Designing a minibinder for a Bacteroidales Hint domain protein

We start at a glycine. It sits in a strand of our target, a Hint domain-containing protein from Bacteroidales, and with no side chain it leaves the backbone open to a partner. The structures and binding effects we discuss are plausible, but all are predictions, not measurements.

Here is the target: MKIKTLFFTLLCLLVFNNSVRAQSSLATGTQITMANDTKKAIDEIVVGDIVLSFNIKDKVYEEDKVKSIEKIMYYRLVRVTLESGVQLTMTADYPIWAEKGWISVDPDQTSANGRNIDVKRCQIGDFVLFYNITSTDYIELSTIQGVMEPTQAYMIELEGRGTIIANGFLVGQKQ

And here is the starting binder, 64 residues long: MEREIRFDDDEDRELAERLFEFMLRLYLELSDTEDYEMNFYFRKDGDFVVFSVELRKRKEVERR

Predicted complex (target, then binder):
């Protein structure tokens, strides 16, 4: 009983620490590209807003409607920075589109969250797709860092299954 | 504290990847606890990747 009790207690502590599931969320202040090519901070987005989405498979832009948005406090966000200085702050599971396909800071967490996509790990030097009004460019990823302060973030879902354009990054939805 | 790893051969790149995975795992799991806080970054600097890690033990914190 003593050995089994200690093992179970330790296992429960590890499971609790590892069972927090990140919801794919974007930090407050993240600029969402709207259907009319203006930008709106994610903390101002409401259900029914029409955003610009890119269908990666068909290579077309489309309009999509915000289905839901939920505010969540996070203590463990990550930030990626491109050579241009553009940044995205998000949960580590969030897939972003790069030349090598979908990437995320933590592909294991991406898979654990039920994503049905093949996701590779973000690496310094990856070429990330960046949307800049009617054009796209691949920009080299220069920095990956942790964000230690508590940060308000938002889980956003669209009615369609396309991408969201956040700070110029194409980010993937749950499929 | 900052460290440099050169990207001029395959062994150094593989080492940098393993180090990144370890530090990320530690960041995500350790910062869930009340005992420690961790800050990290990995940054490209020319032909190098520089990294920094800081691990601090938290002071006593009132529990909710």
């Amino acid at each position: 009983m003593k050995i089994k009790t200690l093992f179970f207690t330790l296992l429960c502590l590890l499971v609790f620490n590892n069972s927090v599931r990140a919801q794919s969320s974007l930090a407050t202040g993240t600029q969402i590209t709207m259907a009319n090519d203006t930008k709106k901070a994610i903390d101002e987005i409401v259900v029914g807003d029409i955003v610009l989405s890119f269908n990666i498979k068909d290579k077309v832009y489309e309009e999509d409607k915000v289905k839901s948005i939920e505010k969540i406090m996070y203590y463990r966000l990550v930030r990626v920075t491109l050579e241009s200085g553009v940044q995205l702050t998000m949960t580590a599971d969030y897939p972003i589109w790069a030349e090598k396909g979908w990437i995320s800071v933590d592909p294991d967490q991406t898979s654990a969250n039920g994503r049905n996509i093949d996701v590779k790990r973000c690496q310094i030097g990856d070429f990330v797709l960046f949307y800049n009004i009617t054009s796209t460019d691949y920009i080299e990823l220069s920095t990956i860092q942790g964000v230690m302060e508590p940060t308000q973030a938002y889980m956003i879902e669209l009615e369609g299954r396309g991408t969201i354009i956040a700070n110029g990054f194409l980010v993937g939805q749950k499929q | 504290m900052e460290r440099e790893i050169r990207f001029d051969d395959d062994e150094d790149r593989e080492l940098a990847e393993r180090l990144f995975e370890f530090m990320l795992r530690l960041y995500l799991e350790l910062s869930d606890t009340e005992d420690y806080e961790m800050n990290f970054y990995f940054r490209k600097d020319g032909d190098f990747v520089v990294f920094s890690v800081e691990l601090r033990k938290r002071k006593e914190v009132e529990r909710r």

That glycine is the target's G146. The binder's second strand pairs with the target backbone at S142, I144 and G146, while its first helix lies across target residues R76, V105, D106 and R121. Every change is made in the binder and judged against the reference, the best design so far.

Design 1. We try L28M in the helix, where leucine rests on the target's A92 and makes a backbone hydrogen bond to its R76. With this change, the binder is predicted to bind about as strongly. Methionine is also hydrophobic, which may suffice, but its placement is uncertain. The reference stays.

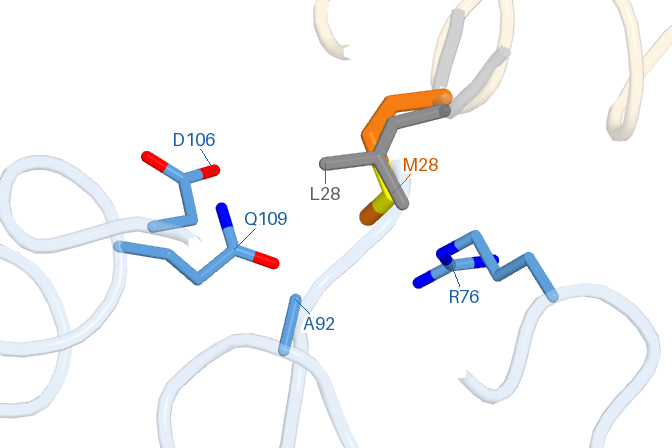
L28M is shown near target R76, A92 and D106, with the old side chain gray, the new one orange and target residues blue. Only one of the repeated predictions is pictured each time, with dashes for its possible hydrogen bonds; some don't hold up in repeat predictions, and the text doesn't count them.

Design 2. Next comes E21Y/Y27V, both in the helix. E21 forms a salt bridge with target R121; Y27 lies against target R76, G146 and M148 and hydrogen-bonds to the backbone of L77 and V147. For predicted binding, the pair is detrimental, and we drop it. No reliable pose emerges, and losing either the charge or the ring could be responsible.

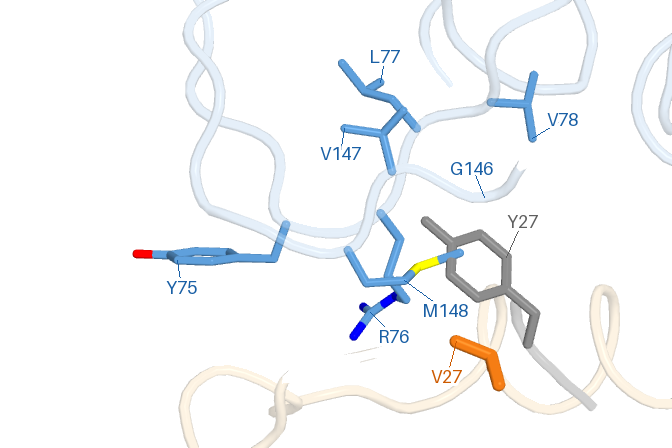
Y27V is shown with target R76, L77, G146, V147 and M148.

Design 3. L24I alters a helix residue that touches the target's V105 and D106. Against the reference, the predicted hold is neither firmer nor looser. Isoleucine keeps only V105. The binder's F40 and R56 gain packing, but its E21 nears the like-charged target D108, so gains and losses may cancel. Leucine stays.

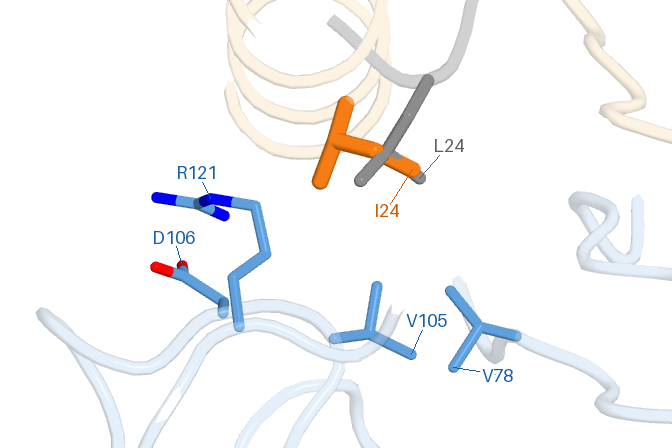
L24I is shown with target V78, V105, D106 and R121.

Design 4. Y27R/E29R puts two arginines in the helix, replacing the ring beside target R76 and a glutamate with no steady contact. This binder is expected to bind less strongly, and is set aside. Its pose is unresolved. Positive charge so near the target's arginine may be unwelcome, though we cannot separate the two changes.

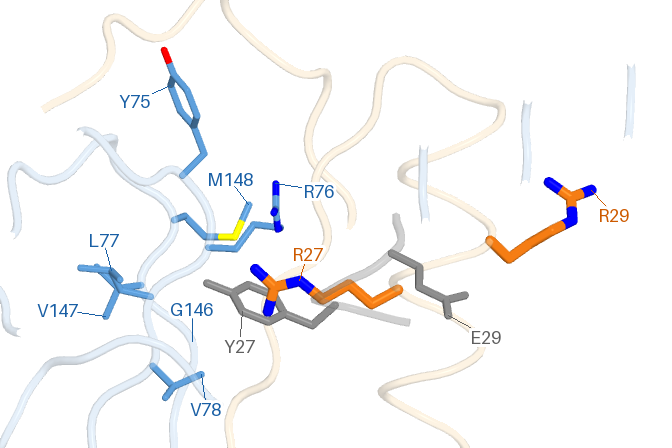
Y27R/E29R, laid onto the earlier pose, is shown with target R76, G146 and M148.

Design 5. We move to the pairing strand with F40N/Y41I. Both old rings touch target Q145, and F40 also lies on G146, backbone bonded to backbone. As far as modelled binding goes, this is detrimental. The model cannot place it reliably; either missing ring might matter. We keep the reference.

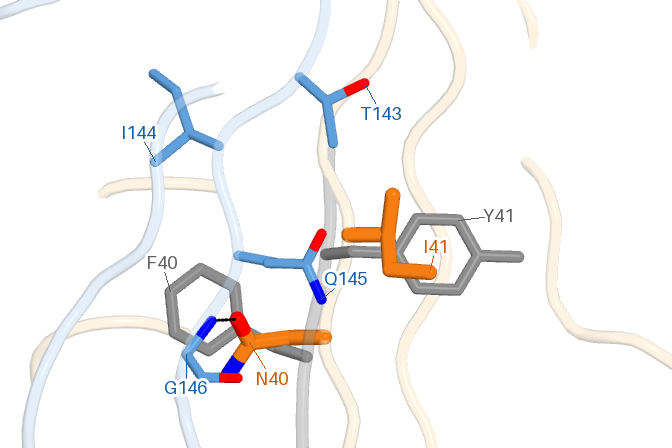
F40N/Y41I is shown with target T143, I144, Q145 and G146.

Design 6. E29D shortens a helix side chain that has no lasting target contact. The computed hold is about as firm as before. Aspartate only grazes target N17, and the binder's D32 loses its salt bridge to target R76, which suggests that bridge contributes little. We do not carry this forward.

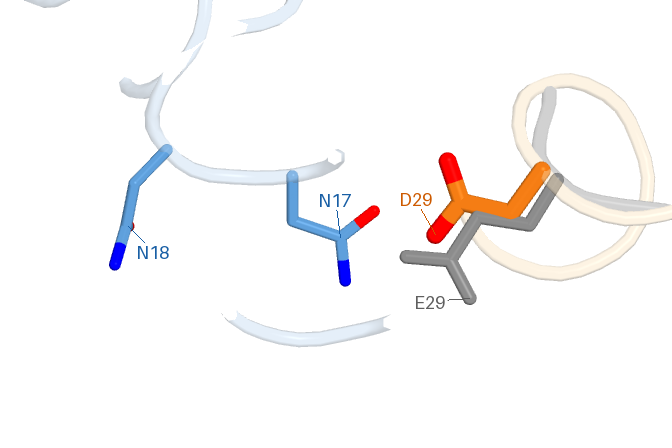
E29D is shown with target N17 and N18.

Design 7. Y27F/V49L removes the hydroxyl from the helix ring and enlarges a third-strand valine touching target I124. The binder is now predicted to bind more strongly, and becomes the reference. F27 nestles against target R76, L77, G146, V147 and M148, with a backbone hydrogen bond to R76, while L49 stays on I124. The binder's L30 gains contacts as its N39 and K44 lose some. Closer hydrophobic packing is a plausible reason, but the credit belongs to the pair.

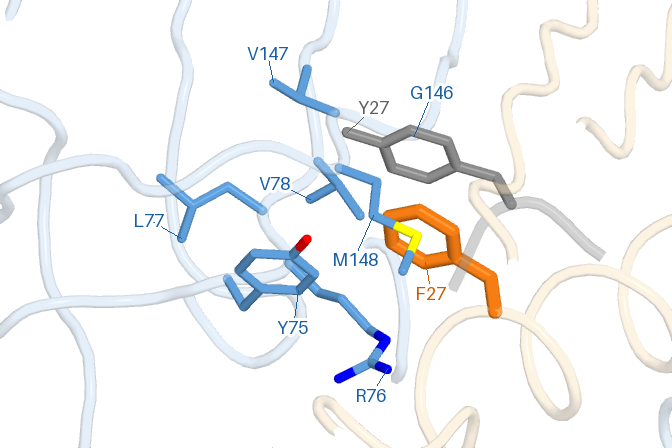
Y27F is shown with target R76, L77, G146, V147 and M148.

Design 8. Now take F40V, replacing the strand's ring over target Q145 and G146. Its predicted effect on binding is detrimental, so F40 stays. There is no dependable pose to inspect. Valine generally suits strands, so the likelier problem is the lost ring surface.

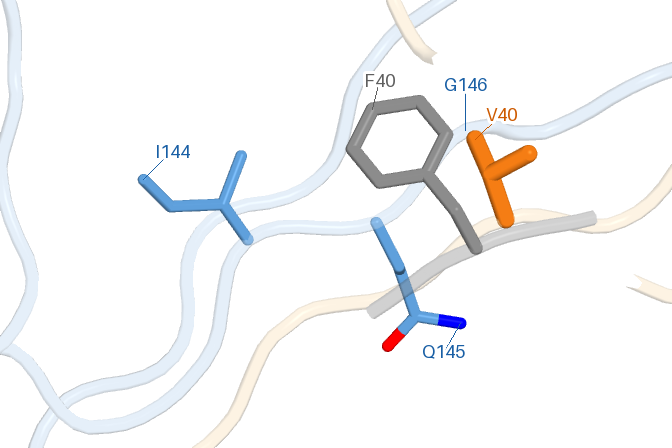
F40V is shown with target I144, Q145 and G146.

Design 9. Y41E changes the next strand residue, which leans on target Q145. Judged against the reference, the predicted hold is far firmer, and we adopt it. Glutamate touches both T143 and Q145 of the target and hydrogen-bonds to Q145. Neighboring strand side chains point opposite ways, and this polar face seems to suit a hydrogen-bond acceptor better than a ring.

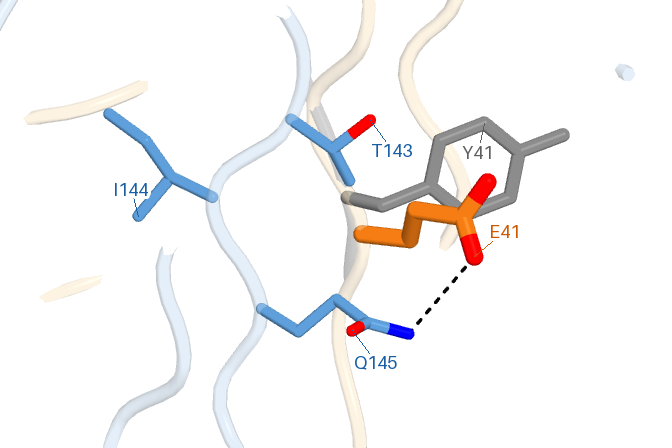
Y41E is shown with target T143, I144 and Q145.

Design 10. F27V shrinks the helix residue lying among target R76, L77, G146, V147 and M148. So changed, the binder is expected to bind far less strongly. Valine makes no steady contact, the pose shifts, and the binder's R13 and L28 lose contacts too. A new salt bridge from its R25 to target D108 does not compensate. The ring apparently anchors the helix, and we keep it.

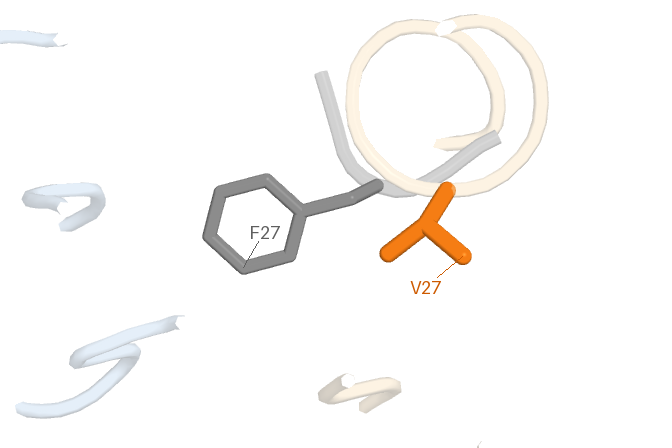
F27V is shown with the old binder laid onto the new pose, and no target residue near enough to draw.

Design 11. L26M/F40V pairs a helix position lacking steady contact with the ring on target Q145 and G146. For computed binding, this is strongly detrimental and goes no further. M26 reaches target L11, and V40 keeps the backbone bond but not the packing. The pose moves, and the binder's F20, L24 and F27 each lose contact with a target residue. Given design 8, valine is the likelier cause.

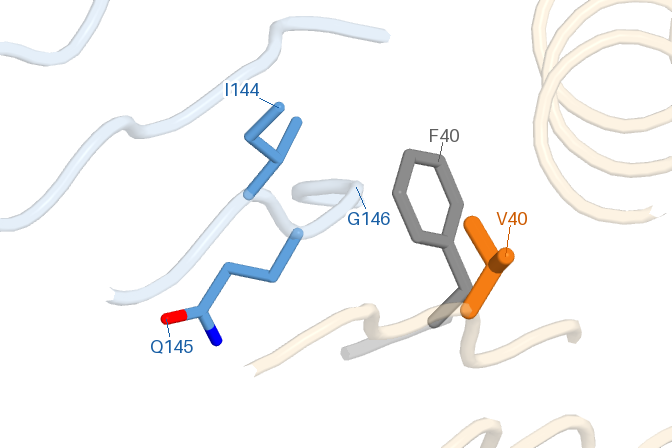
F40V is shown with target I144, Q145 and G146.

Design 12. We try F40N alone, again at the ring covering target Q145 and G146. The predicted hold is far looser, so the reference stands. No trustworthy pose appears. A small polar amide probably cannot cover the glycine as a flat ring does.

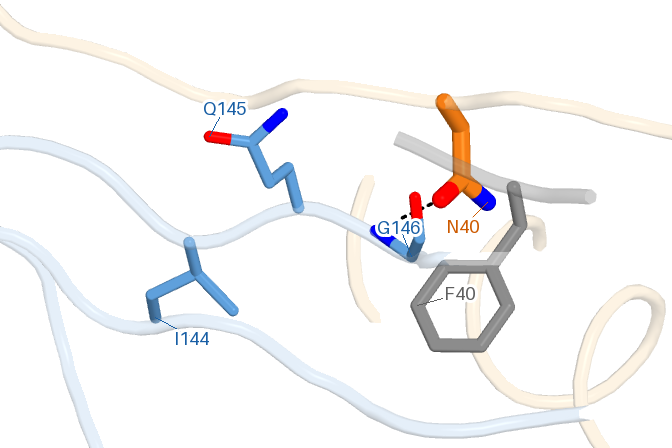
F40N is shown with target I144, Q145 and G146.

Design 13. L30N/F40Y changes a loop leucine, without steady contact in this reference, and adds a hydroxyl to the ring at target G146. This binder is predicted to bind far less strongly, and we discard it. Its placement is uncertain. The hydroxyl may fit poorly near the target's V78 and V105, but L30N could also be responsible.

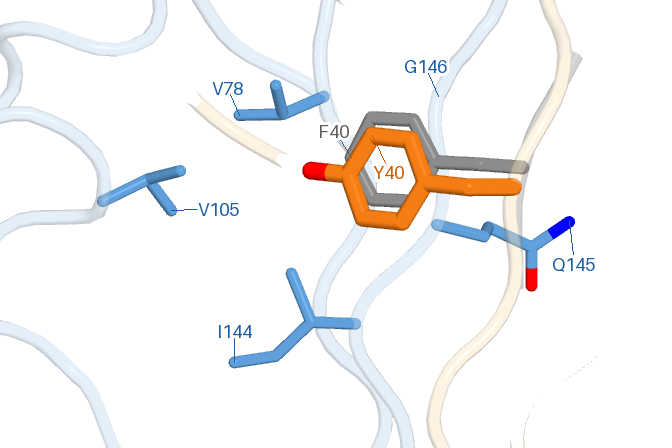
F40Y is shown with target V78, V105, I144, Q145 and G146.

Design 14. R3M sits in the first strand, where arginine has no steady target contact. For predicted binding it is beneficial, and this becomes the reference. Methionine makes no steady contact either; the pose shifts, and the binder's F7 and F20 actually lose some packing. The contacts do not explain the gain.

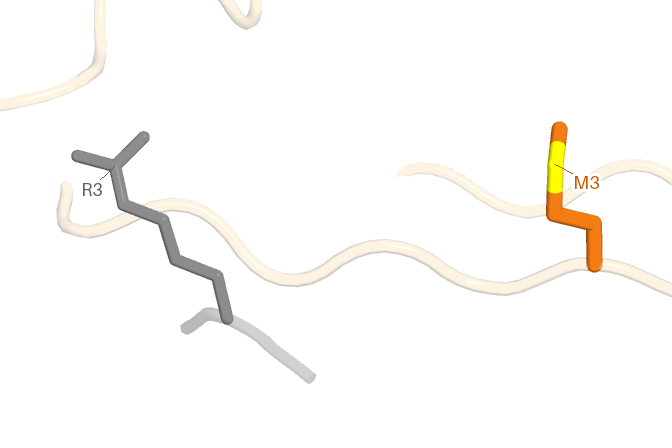
R3M is shown with the old binder laid onto the new pose, and no target residue within drawing range.

Design 15. E2K reverses the charge next door, also clear of the target. The modelled hold is essentially unchanged. Lysine stays clear too, perhaps why its charge matters little, although the pose shifts and the binder's E37 hydrogen-bonds to target Y75. We retain E2.

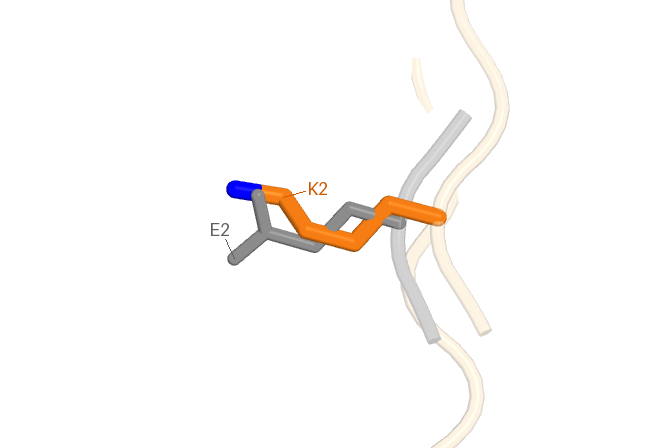
E2K is shown with no target residue close enough to draw.

Design 16. N39A/F40V changes the pairing strand, where N39 hydrogen-bonds to the backbone of target M148 and F40 covers Q145 and G146. We expect this binder to bind far less strongly, and leave it behind. In a shifted pose, A39 merely brushes target G146, while V40 still bonds to it and touches it. The binder's F27 and K44 lose packing. Backbone pairing alone appears insufficient, though alanine's share is unknown.

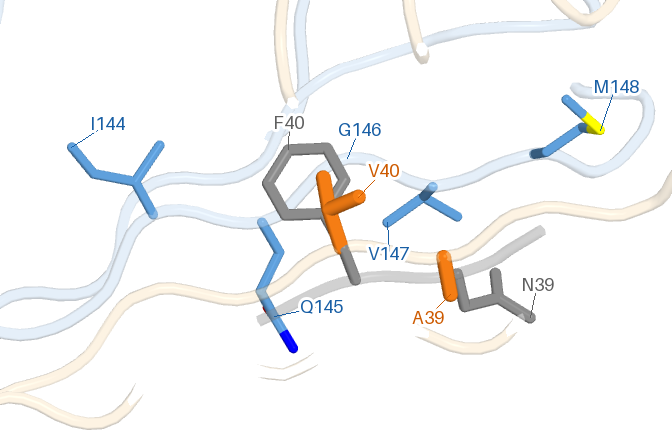
N39A/F40V is shown with target Q145, G146, V147 and M148.

Design 17. R25M/N39D replaces a helix arginine salt-bridged to target D106 and the asparagine bonded to the target's M148 backbone. For predicted binding, the pair is strongly detrimental and is not kept. M25 has no steady contact, D39 hardly reaches target G146 and M148, and the binder's E41 loses its hydrogen bond to Q145. Methionine lacks the charge and aspartate cannot donate a side-chain hydrogen bond; either could matter.

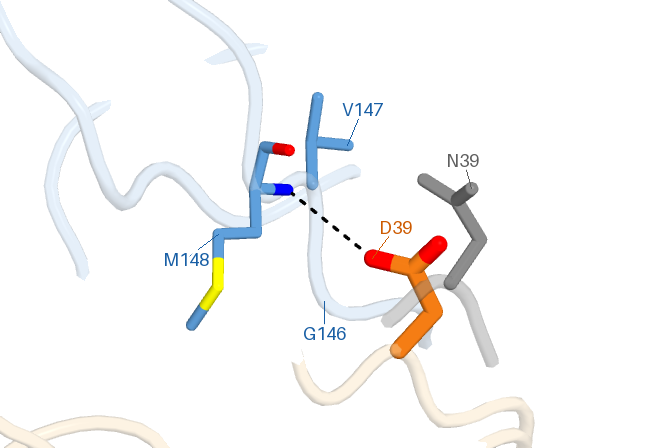
N39D is shown with target G146, V147 and M148.

The best overall is design 14, carrying R3M/Y27F/Y41E/V49L. It is predicted to bind far better than the start, with a confidently modelled interface.

Its sequence is: MEMEIRFDDDEDRELAERLFEFMLRLFLELSDTEDYEMNFEFRKDGDFLVFSVELRKRKEVERR

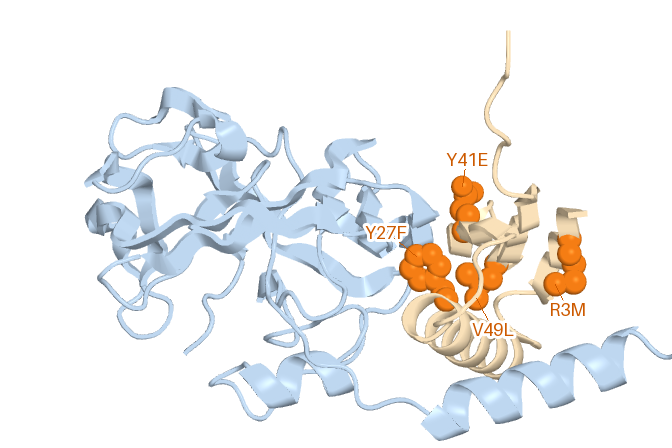
The final complex is shown with the target pale blue, the binder pale orange and the changed side chains as orange spheres.

So what does this target want? The predictions favor a binder strand paired with its S142 to G146, and phenylalanines at binder positions 27 and 40 packed around that glycine. At binder position 41 they favor glutamate, hydrogen-bonded to target Q145. Hydrophobic residues at binder positions 24, 28 and 49 meet target V105, A92 and I124, with some latitude at the first two. The binder's E21, R25 and N39 supply salt bridges and a hydrogen bond that look worth keeping, though none was changed alone, and methionine at position 3 is favored for reasons we cannot see. Above all, the predictions argue against shrinking either phenylalanine, or putting a small polar residue at position 40.